The target is the Protein PBDC1 homolog from Dikarya, or possibly one domain of it: MDPIQSMSTSGGQLPAGMSAEETTNLEDEKQMEKQFAVKTVQHLETYWAILERVRGSTLRLTKLDDDIYEHLKTDFPEFDPAAVIDEDEMKSKTGKERWRKFMMAYEKKVEDYNFGTMLRNSPKVEYEQDTTLFVPRMQFYAVEIARNKSGLNDWIFEKAEAEKAKGK

The starting design is a minibinder of 67 residues: MSLEEELRAVRALVDEVAREVERQSGKPPRSRRFRRLLELVVFVLYSYAKKKFGPGPLFRQLPRHFQ

A model of the two together, with the target as the first chain:
Amino acid sequence: MDPIQSMSTSGGQLPAGMSAEETTNLEDEKQMEKQFAVKTVQHLETYWAILERVRGSTLRLTKLDDDIYEHLKTDFPEFDPAAVIDEDEMKSKTGKERWRKFMMAYEKKVEDYNFGTMLRNSPKVEYEQDTTLFVPRMQFYAVEIARNKSGLNDWIFEKAEAEKAKGK
Amino acid sequence: MSLEEELRAVRALVDEVAREVERQSGKPPRSRRFRRLLELVVFVLYSYAKKKFGPGPLFRQLPRHFQ
């Protein structure tokens, strides 16, 4: 669906004290951000559904999975795919710069390399409000590739198979 | 903004996004899992924007791309 052809009426309300031009720009930004949320939900739903259908240990996320994994081990030799991500370290000035440097290597190699997406803070949990981090796409790939190669996401497939056996 | 006002704003945004998904796909949200993920995504984005930009319009300054 094309946003120009959406035929939807404006759903926004005018903030007090804003000009018509400022109000129009705010509504356009709000629509684009809504579209971003939609794309993010669809991405997460699709990824989870794939993990439920095949063991992550057999899954490839990109054409560059092996390169991304080796790069992760080089730039983050301390990284443990089984561990809970330390959010404070990740969001520190140093942590942010390390992940920025990592992701910039893919500027011309991966479409949407810096697009925001959602990463579980541990391979042992589902996406929940207190387990979910907003991260660059390349950080999501690096971490999830490592989790998949280590077999750490395979339980998602096993759980889905068990639920099918119960008829649920 | 009080906690109650923030929760109301987040719930309103969830409803807006759900309507947009239905509009784009021609189908209502299909499952409880999809609905749960939608609420989670909106919550996470709201929390990120609030922490980075302070209280204000939920998505006005949300960086959809990292720099």
């Amino acid at each position: 669906m094309d946003p120009i052809q959406s035929m939807s009426t404006s759903g926004g309300q005018l903030p007090a004290g804003m000009s018509a031009e400022e109000t129009t720009n705010l509504e356009d930004e709000k629509q684009m951000e809504k579209q971003f949320a939609v794309k993010t939900v669809q991405h997460l739903e699709t990824y989870w559904a794939i993990l439920e259908r095949v063991r992550g240990s057999t899954l490839r996320l990109t054409k560059l999975d092996d390169d991304i994994y080796e790069h992760l081990k080089t730039d983050f030799p301390e990284f443990d795919p089984a561990a809970v991500i330390d959010e404070d370290e990740m969001k520190s000035k140093t942590g942010k710069e390390r992940w920025r440097k990592f992701m910039m290597a893919y500027e011309k190699k991966v479409e949407d390399y810096n697009f925001g997406t959602m990463l579980r803070n541990s391979p042992k949990v589902e996406y929940e409000q207190d387990t979910t981090l907003f991260v660059p796409r390349m950080q999501f790939y690096a971490v999830e590739i490592a989790r998949n190669k280590s077999g750490l996401n395979d339980w998602i497939f096993e759980k889905a198979e068990a639920e099918k056996a119960k008829g649920k | 903004m009080s906690l109650e006002e923030e929760l109301r704003a987040v719930r309103a945004l969830v409803d807006e996004v759900a309507r947009e998904v239905e509009r784009q796909s021609g189908k209502p949200p299909r499952s409880r899992r999809f609905r749960r993920l939608l609420e989670l995504v909106v919550f996470v984005l709201y929390s990120y924007a609030k922490k980075k930009f302070g209280p204000g319009p939920l998505f006005r300054q949300l960086p959809r791309h990292f720099q």

The binder's first helix lies against target Gln35, Ala37 and Val38. Its second helix crosses a largely nonpolar surface that includes target Val41, Met118 and Phe134, bordered by the acidic Glu45, Glu52, Glu126 and Glu128. The binder's closing loop runs past target Glu33 and Phe36 to pair with the backbone of Asn114 and Gly116. All structures and binding effects here come from computation, not measurement.

## Variant 1: L45M

L45M appears to leave predicted binding about where it is in the starting design. In the binder's second helix, methionine keeps leucine's contacts with target Phe36, Ala37 and Met118 but loses Phe134. A flexible nonpolar chain seems an adequate substitute, and the starting design remains the current lead.

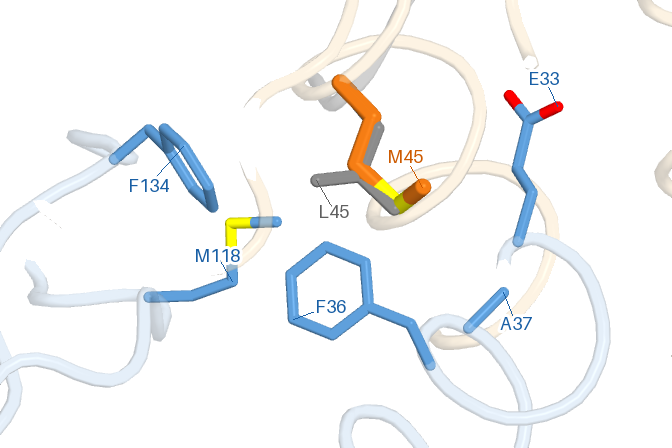
L45M beside target Phe36, Ala37, Met118 and Phe134, with the old side chain gray, the new one orange and target residues blue. Only one of the repeated predictions is pictured each time, with dashes for its possible hydrogen bonds; the text counts only contacts that most of the models share.

## Variant 2: F43N and H65N

F43N and H65N, applied together, yield a binder predicted to match the current lead. Binder Asn43 meets target Gln129 as the phenylalanine does, while Asn65, in the closing loop, keeps target Phe115 and gives up Asn114. Neither ring seems essential, and neither swap is kept.

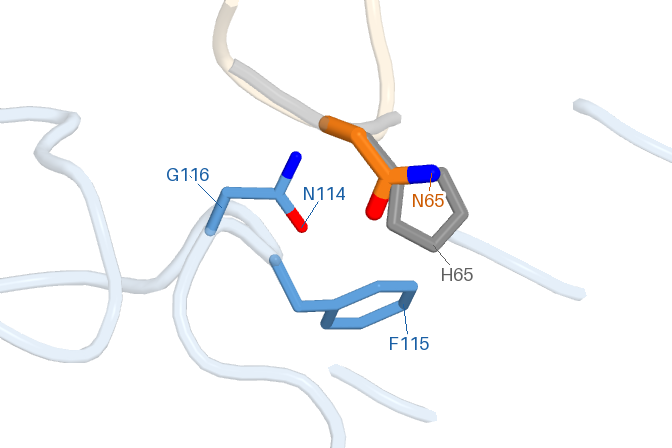
H65N beside target Asn114, Phe115 and Gly116.

## Variant 3: L40K

What L40K produces is weaker predicted binding. Binder Leu40, in the second helix, sits against target Tyr127, Glu128, Gln129 and Thr132. The lysine variant cannot be placed reliably, so its contacts are unknown. A long, charged chain may fit poorly here despite the nearby glutamate. The swap is dropped.

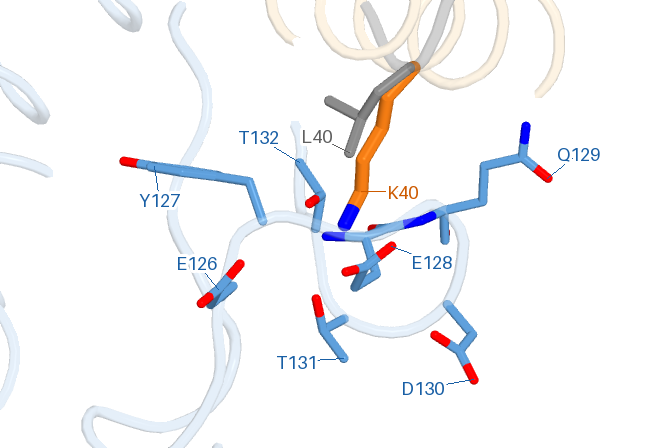
L40K laid onto the earlier design's pose, beside target residues Glu126 through Thr132.

## Variant 4: S31Y and F34Y

Under S31Y and F34Y, computed affinity hardly moves. Binder Ser31, in the loop between the helices, only grazes target Glu45, whereas Tyr31 rests on both Glu45 and Trp48. Binder Tyr34, however, loosens the phenylalanine's hold on target Val41 and Glu45, and binder Arg33 trades target Trp48 for a salt bridge with Glu126. Gains and losses may cancel, and the lead stands.

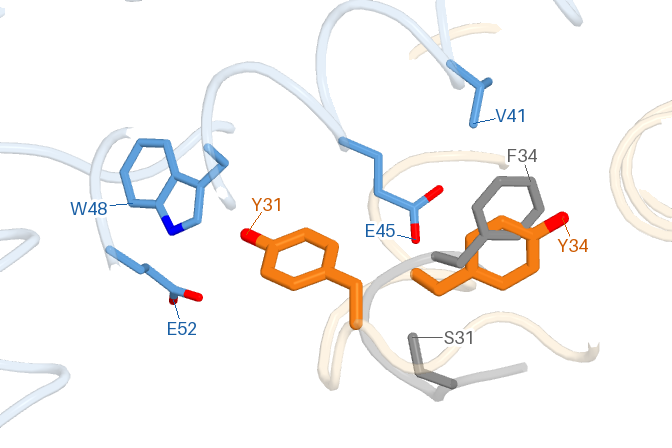
S31Y and F34Y beside target Val41, Glu45, Trp48 and Glu52.

## Variant 5: F43Q and R64N

With F43Q and R64N, modelled binding holds steady. Binder Gln43 still meets target Gln129. Binder Asn64 exchanges target Met32 for Phe115 but keeps Phe36 and the hydrogen bond to Gly116, which involves only backbone atoms. Binder Leu37 and Leu40 lose target Leu44 and Thr132, respectively. Neither swap goes forward.

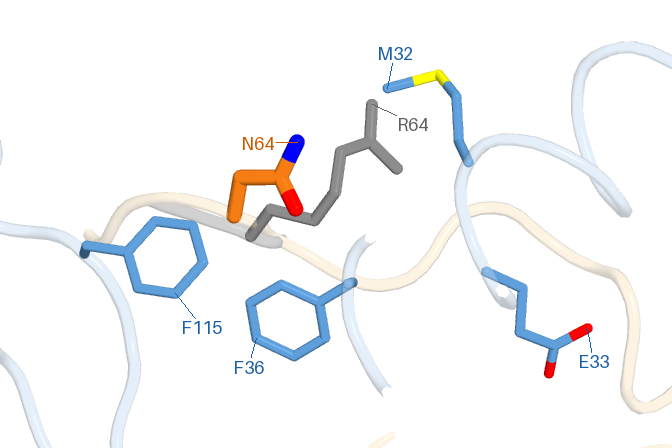
R64N beside target Met32, Glu33, Phe36 and Phe115.

## Variant 6: E16Q

The E16Q variant is assessed next, and its predicted binding is on par with the current lead's. Binder Glu16, in the first helix, merely brushes target Lys30 and Lys34, and glutamine brushes only Lys34. Such faint contact may explain why the charge is dispensable. Binder Arg64 also loses target Met32, and the lead is unchanged.

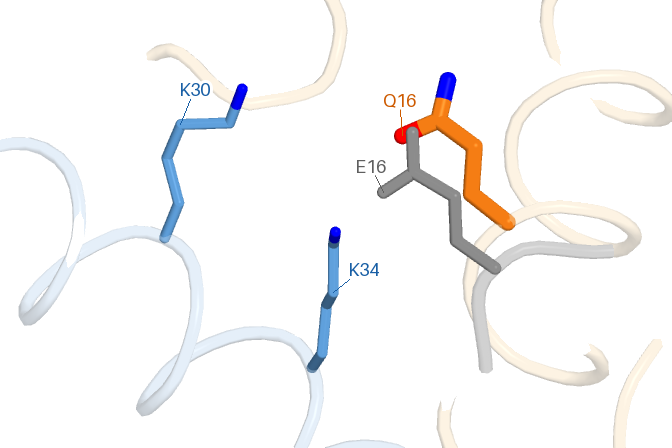
E16Q beside target Lys30 and Lys34.

## Variant 7: E20Q and F59I

E20Q and F59I appear to have little effect on predicted binding. Binder Gln20 gives up glutamate's hydrogen bond to target Gln35 and its contact with Val38, while binder Ile59 still meets target Glu33. Binder Val17 shifts from target Ala37 and Val38 to Lys34, which also gains a possibly compensating salt bridge with binder Glu16. Both swaps are set aside.

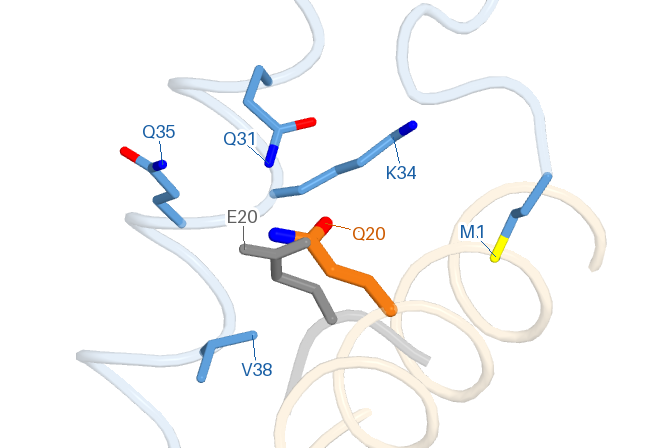
E20Q beside target Gln31, Lys34, Gln35 and Val38.

## Variant 8: L40R and V41T

L40R and V41T yield a binder predicted to be looser than the current lead. In the lead, Leu40 lies along target Tyr127 to Gln129, and binder Val41 touches target Thr40, Val41 and Met118. No dependable arrangement emerges for the variant. Added polarity at either position, or added length at 40, could be responsible. Both swaps are dropped.

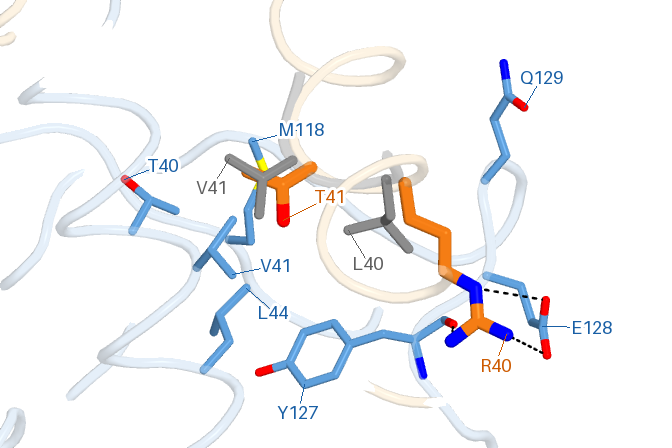
L40R and V41T beside target Thr40, Val41, Met118, Tyr127 and Glu128.

## Variant 9: R64K

What R64K produces is essentially unaltered computed binding. Lysine preserves the positive charge, the contact with target Phe36 and the backbone bond to Gly116, but loses Met32; binder Leu45 also loses target Ala37. As with asparagine, the backbone seems to matter more here than the side chain. The lead keeps Arg64.

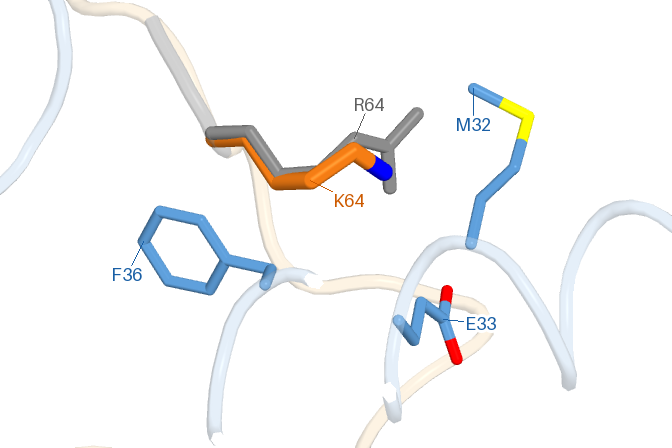
R64K beside target Met32, Glu33 and Phe36.

## Variant 10: P29R

Under P29R, predicted affinity moves upward. Binder Pro29, in the loop between the helices, has no lasting contact with the target, whereas arginine reaches target Glu45 and forms a salt bridge. This charge pair plausibly outweighs the contacts lost by binder Arg33 with target Trp48 and by binder Phe34 with target Glu45. The variant becomes the current lead.

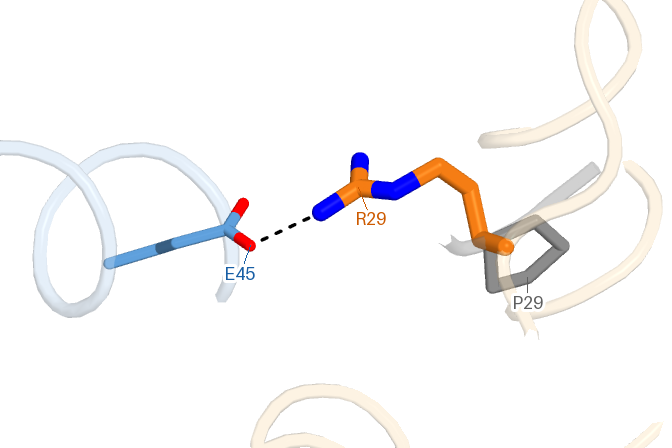
P29R beside target Glu45.

## Variant 11: V41F

With V41F, modelled binding weakens. In the current lead, binder Val41 touches target Thr40 and Val41; phenylalanine adds Phe36, Ala37, Met118 and Phe134. Binder Ser31, Arg33 and Phe34 also gain contact with target Glu45. Yet binder Val17 loses target Val38, and binder Glu20 loses its hydrogen bond and packing with target Gln35. The bulky ring may wedge the first helix out of position, so that wider contact makes a poorer fit. The swap is dropped.

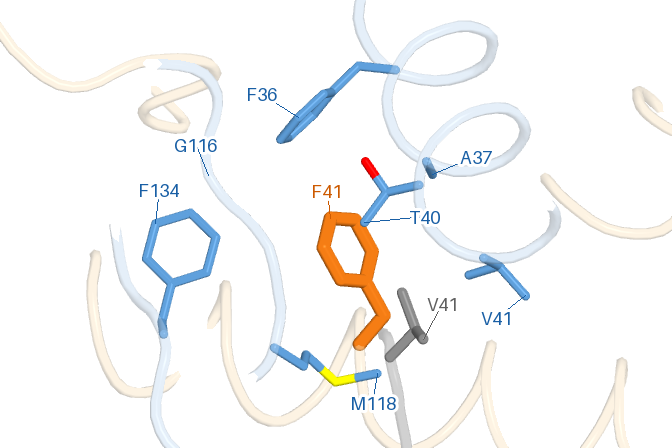
V41F beside target Phe36, Ala37, Thr40, Val41, Met118 and Phe134.

## Variant 12: Y48W and G56K

For the variant carrying Y48W and G56K, expected binding is level with the current lead's. Binder Trp48 rests on target Phe134 just as tyrosine does, so the larger ring finds no new partner. Binder loop position 56 makes no persistent contact as glycine or lysine. Neither swap is retained.

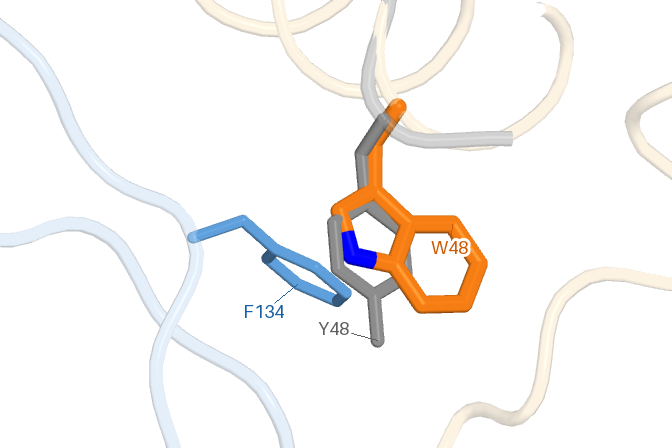
Y48W beside target Phe134.

## Variant 13: E20T and R60D

E20T and R60D appear to impair predicted binding. Binder Glu20 lies against target Lys34, Gln35 and Val38 and hydrogen-bonds to Gln35, while the shorter threonine only skims Lys34. Binder Asp60 loses the backbone hydrogen bond that Arg60 makes to target Glu33, perhaps through repulsion between the acids. Either swap could account for the decline, and both are dropped.

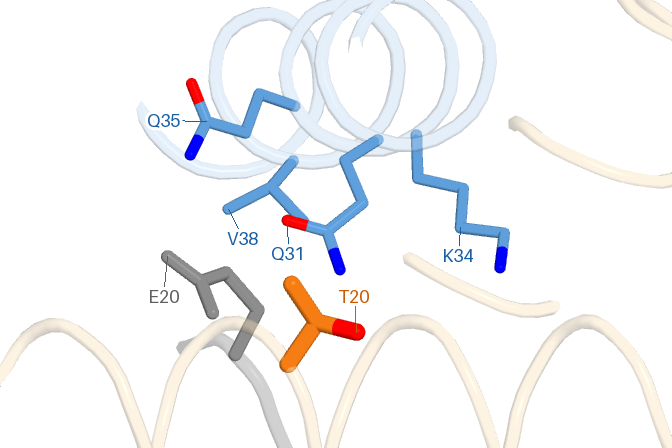
E20T beside target Gln31, Lys34, Gln35 and Val38.

## Variant 14: L40A

L40A, applied to the current lead, yields a binder predicted to be far tighter. Alanine keeps target Glu128 and Thr132 while giving up Tyr127 and Gln129. Nearby, binder Arg29, Arg33 and Arg36 gain packing against target Glu45, Trp48 and Glu128, respectively. Binder Glu20 loses its packing on target Gln35, but binder Lys51 no longer sits near the like-charged target Lys91. A small side chain probably lets the helix settle more snugly, a reading that also fits the lysine and arginine variants. This design, carrying P29R and L40A, becomes the current lead.

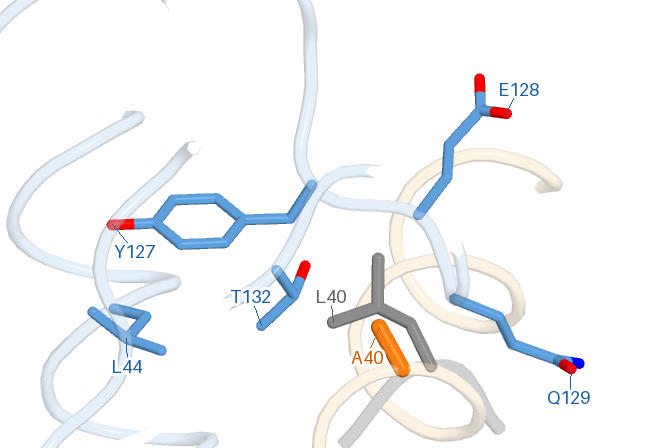
L40A beside target Leu44, Tyr127, Glu128, Gln129 and Thr132.

## Variant 15: S47R

What S47R produces is much the same predicted binding. Binder Ser47, in the second helix, has no regular partner, whereas arginine hydrogen-bonds to the backbone of target Gln129. The bond may only repay the cost of ordering a flexible side chain. The lead is unchanged.

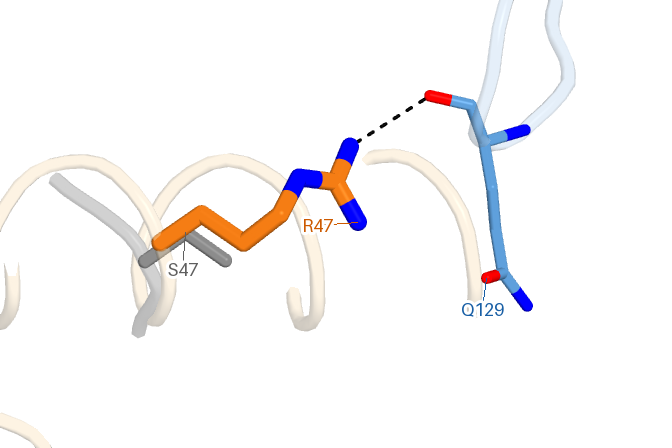
S47R beside target Gln129.

## Variant 16: L38V and S47R

Under L38V and S47R, computed affinity rises. In the second helix, binder Leu38 scarcely reaches target Val41, but the compact valine sits against it. Binder Arg47 again bonds to the backbone of target Gln129. Binder Leu13, Val21 and Leu37 gain target Lys34, Gln42 and Val41, respectively, while binder Glu20 loses its bond to target Gln35 and binder Phe34 leaves target Val41. Since S47R alone changes little, the gain points to L38V, perhaps through repacking of the helices, although it may depend on Arg47 being present. Both swaps are kept.

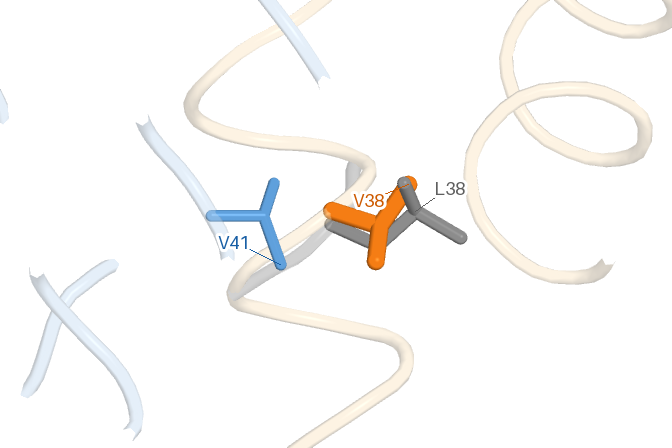
L38V beside target Val41.

## The resulting design

The best design carries P29R, L38V, L40A and S47R. Its interface is modelled with confidence, and it is predicted to bind far better than the starting design.

Its sequence is: MSLEEELRAVRALVDEVAREVERQSGKPRRSRRFRRLVEAVVFVLYRYAKKKFGPGPLFRQLPRHFQ

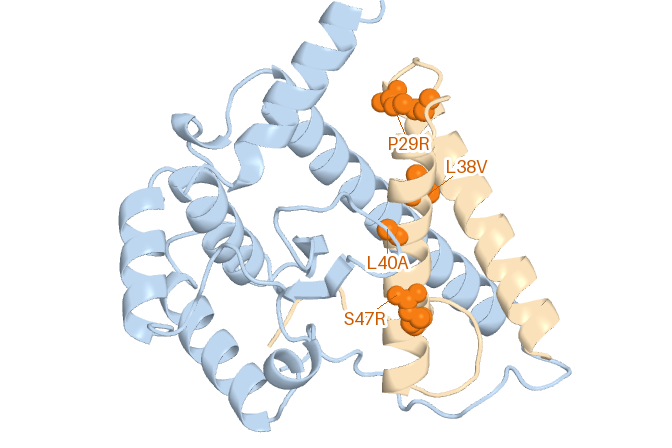
The whole final complex, with the target pale blue, the binder pale orange and the side chains that differ from the start as orange spheres.

## What this target wants

The predictions favor a second helix that presents compact nonpolar side chains: above all alanine at binder position 40, with valine at 38 and 41. Around these, binder Leu37, Val44, Leu45 and Tyr48 cover the surface formed by target Val41, Met118 and Phe134. Binder Val17 and Val21 meet target Val38, and binder Phe66 lies among target Met103, Phe134 and Pro136, though these positions are untested.

At the acidic border, the predictions favor arginine at binder position 29, paired with target Glu45, alongside the salt bridges of binder Arg33 and Arg36. Binder positions 16, 43, 64 and 65 tolerate the polar replacements tried, 45 accepts methionine, and 48 accepts tryptophan.

The changes to avoid in the binder are a long, charged side chain at 40, a bulky ring at 41, and the combination of threonine at 20 with aspartate at 60. On this surface, predicted binding seems to depend more on how well the helices sit than on how much any one side chain touches.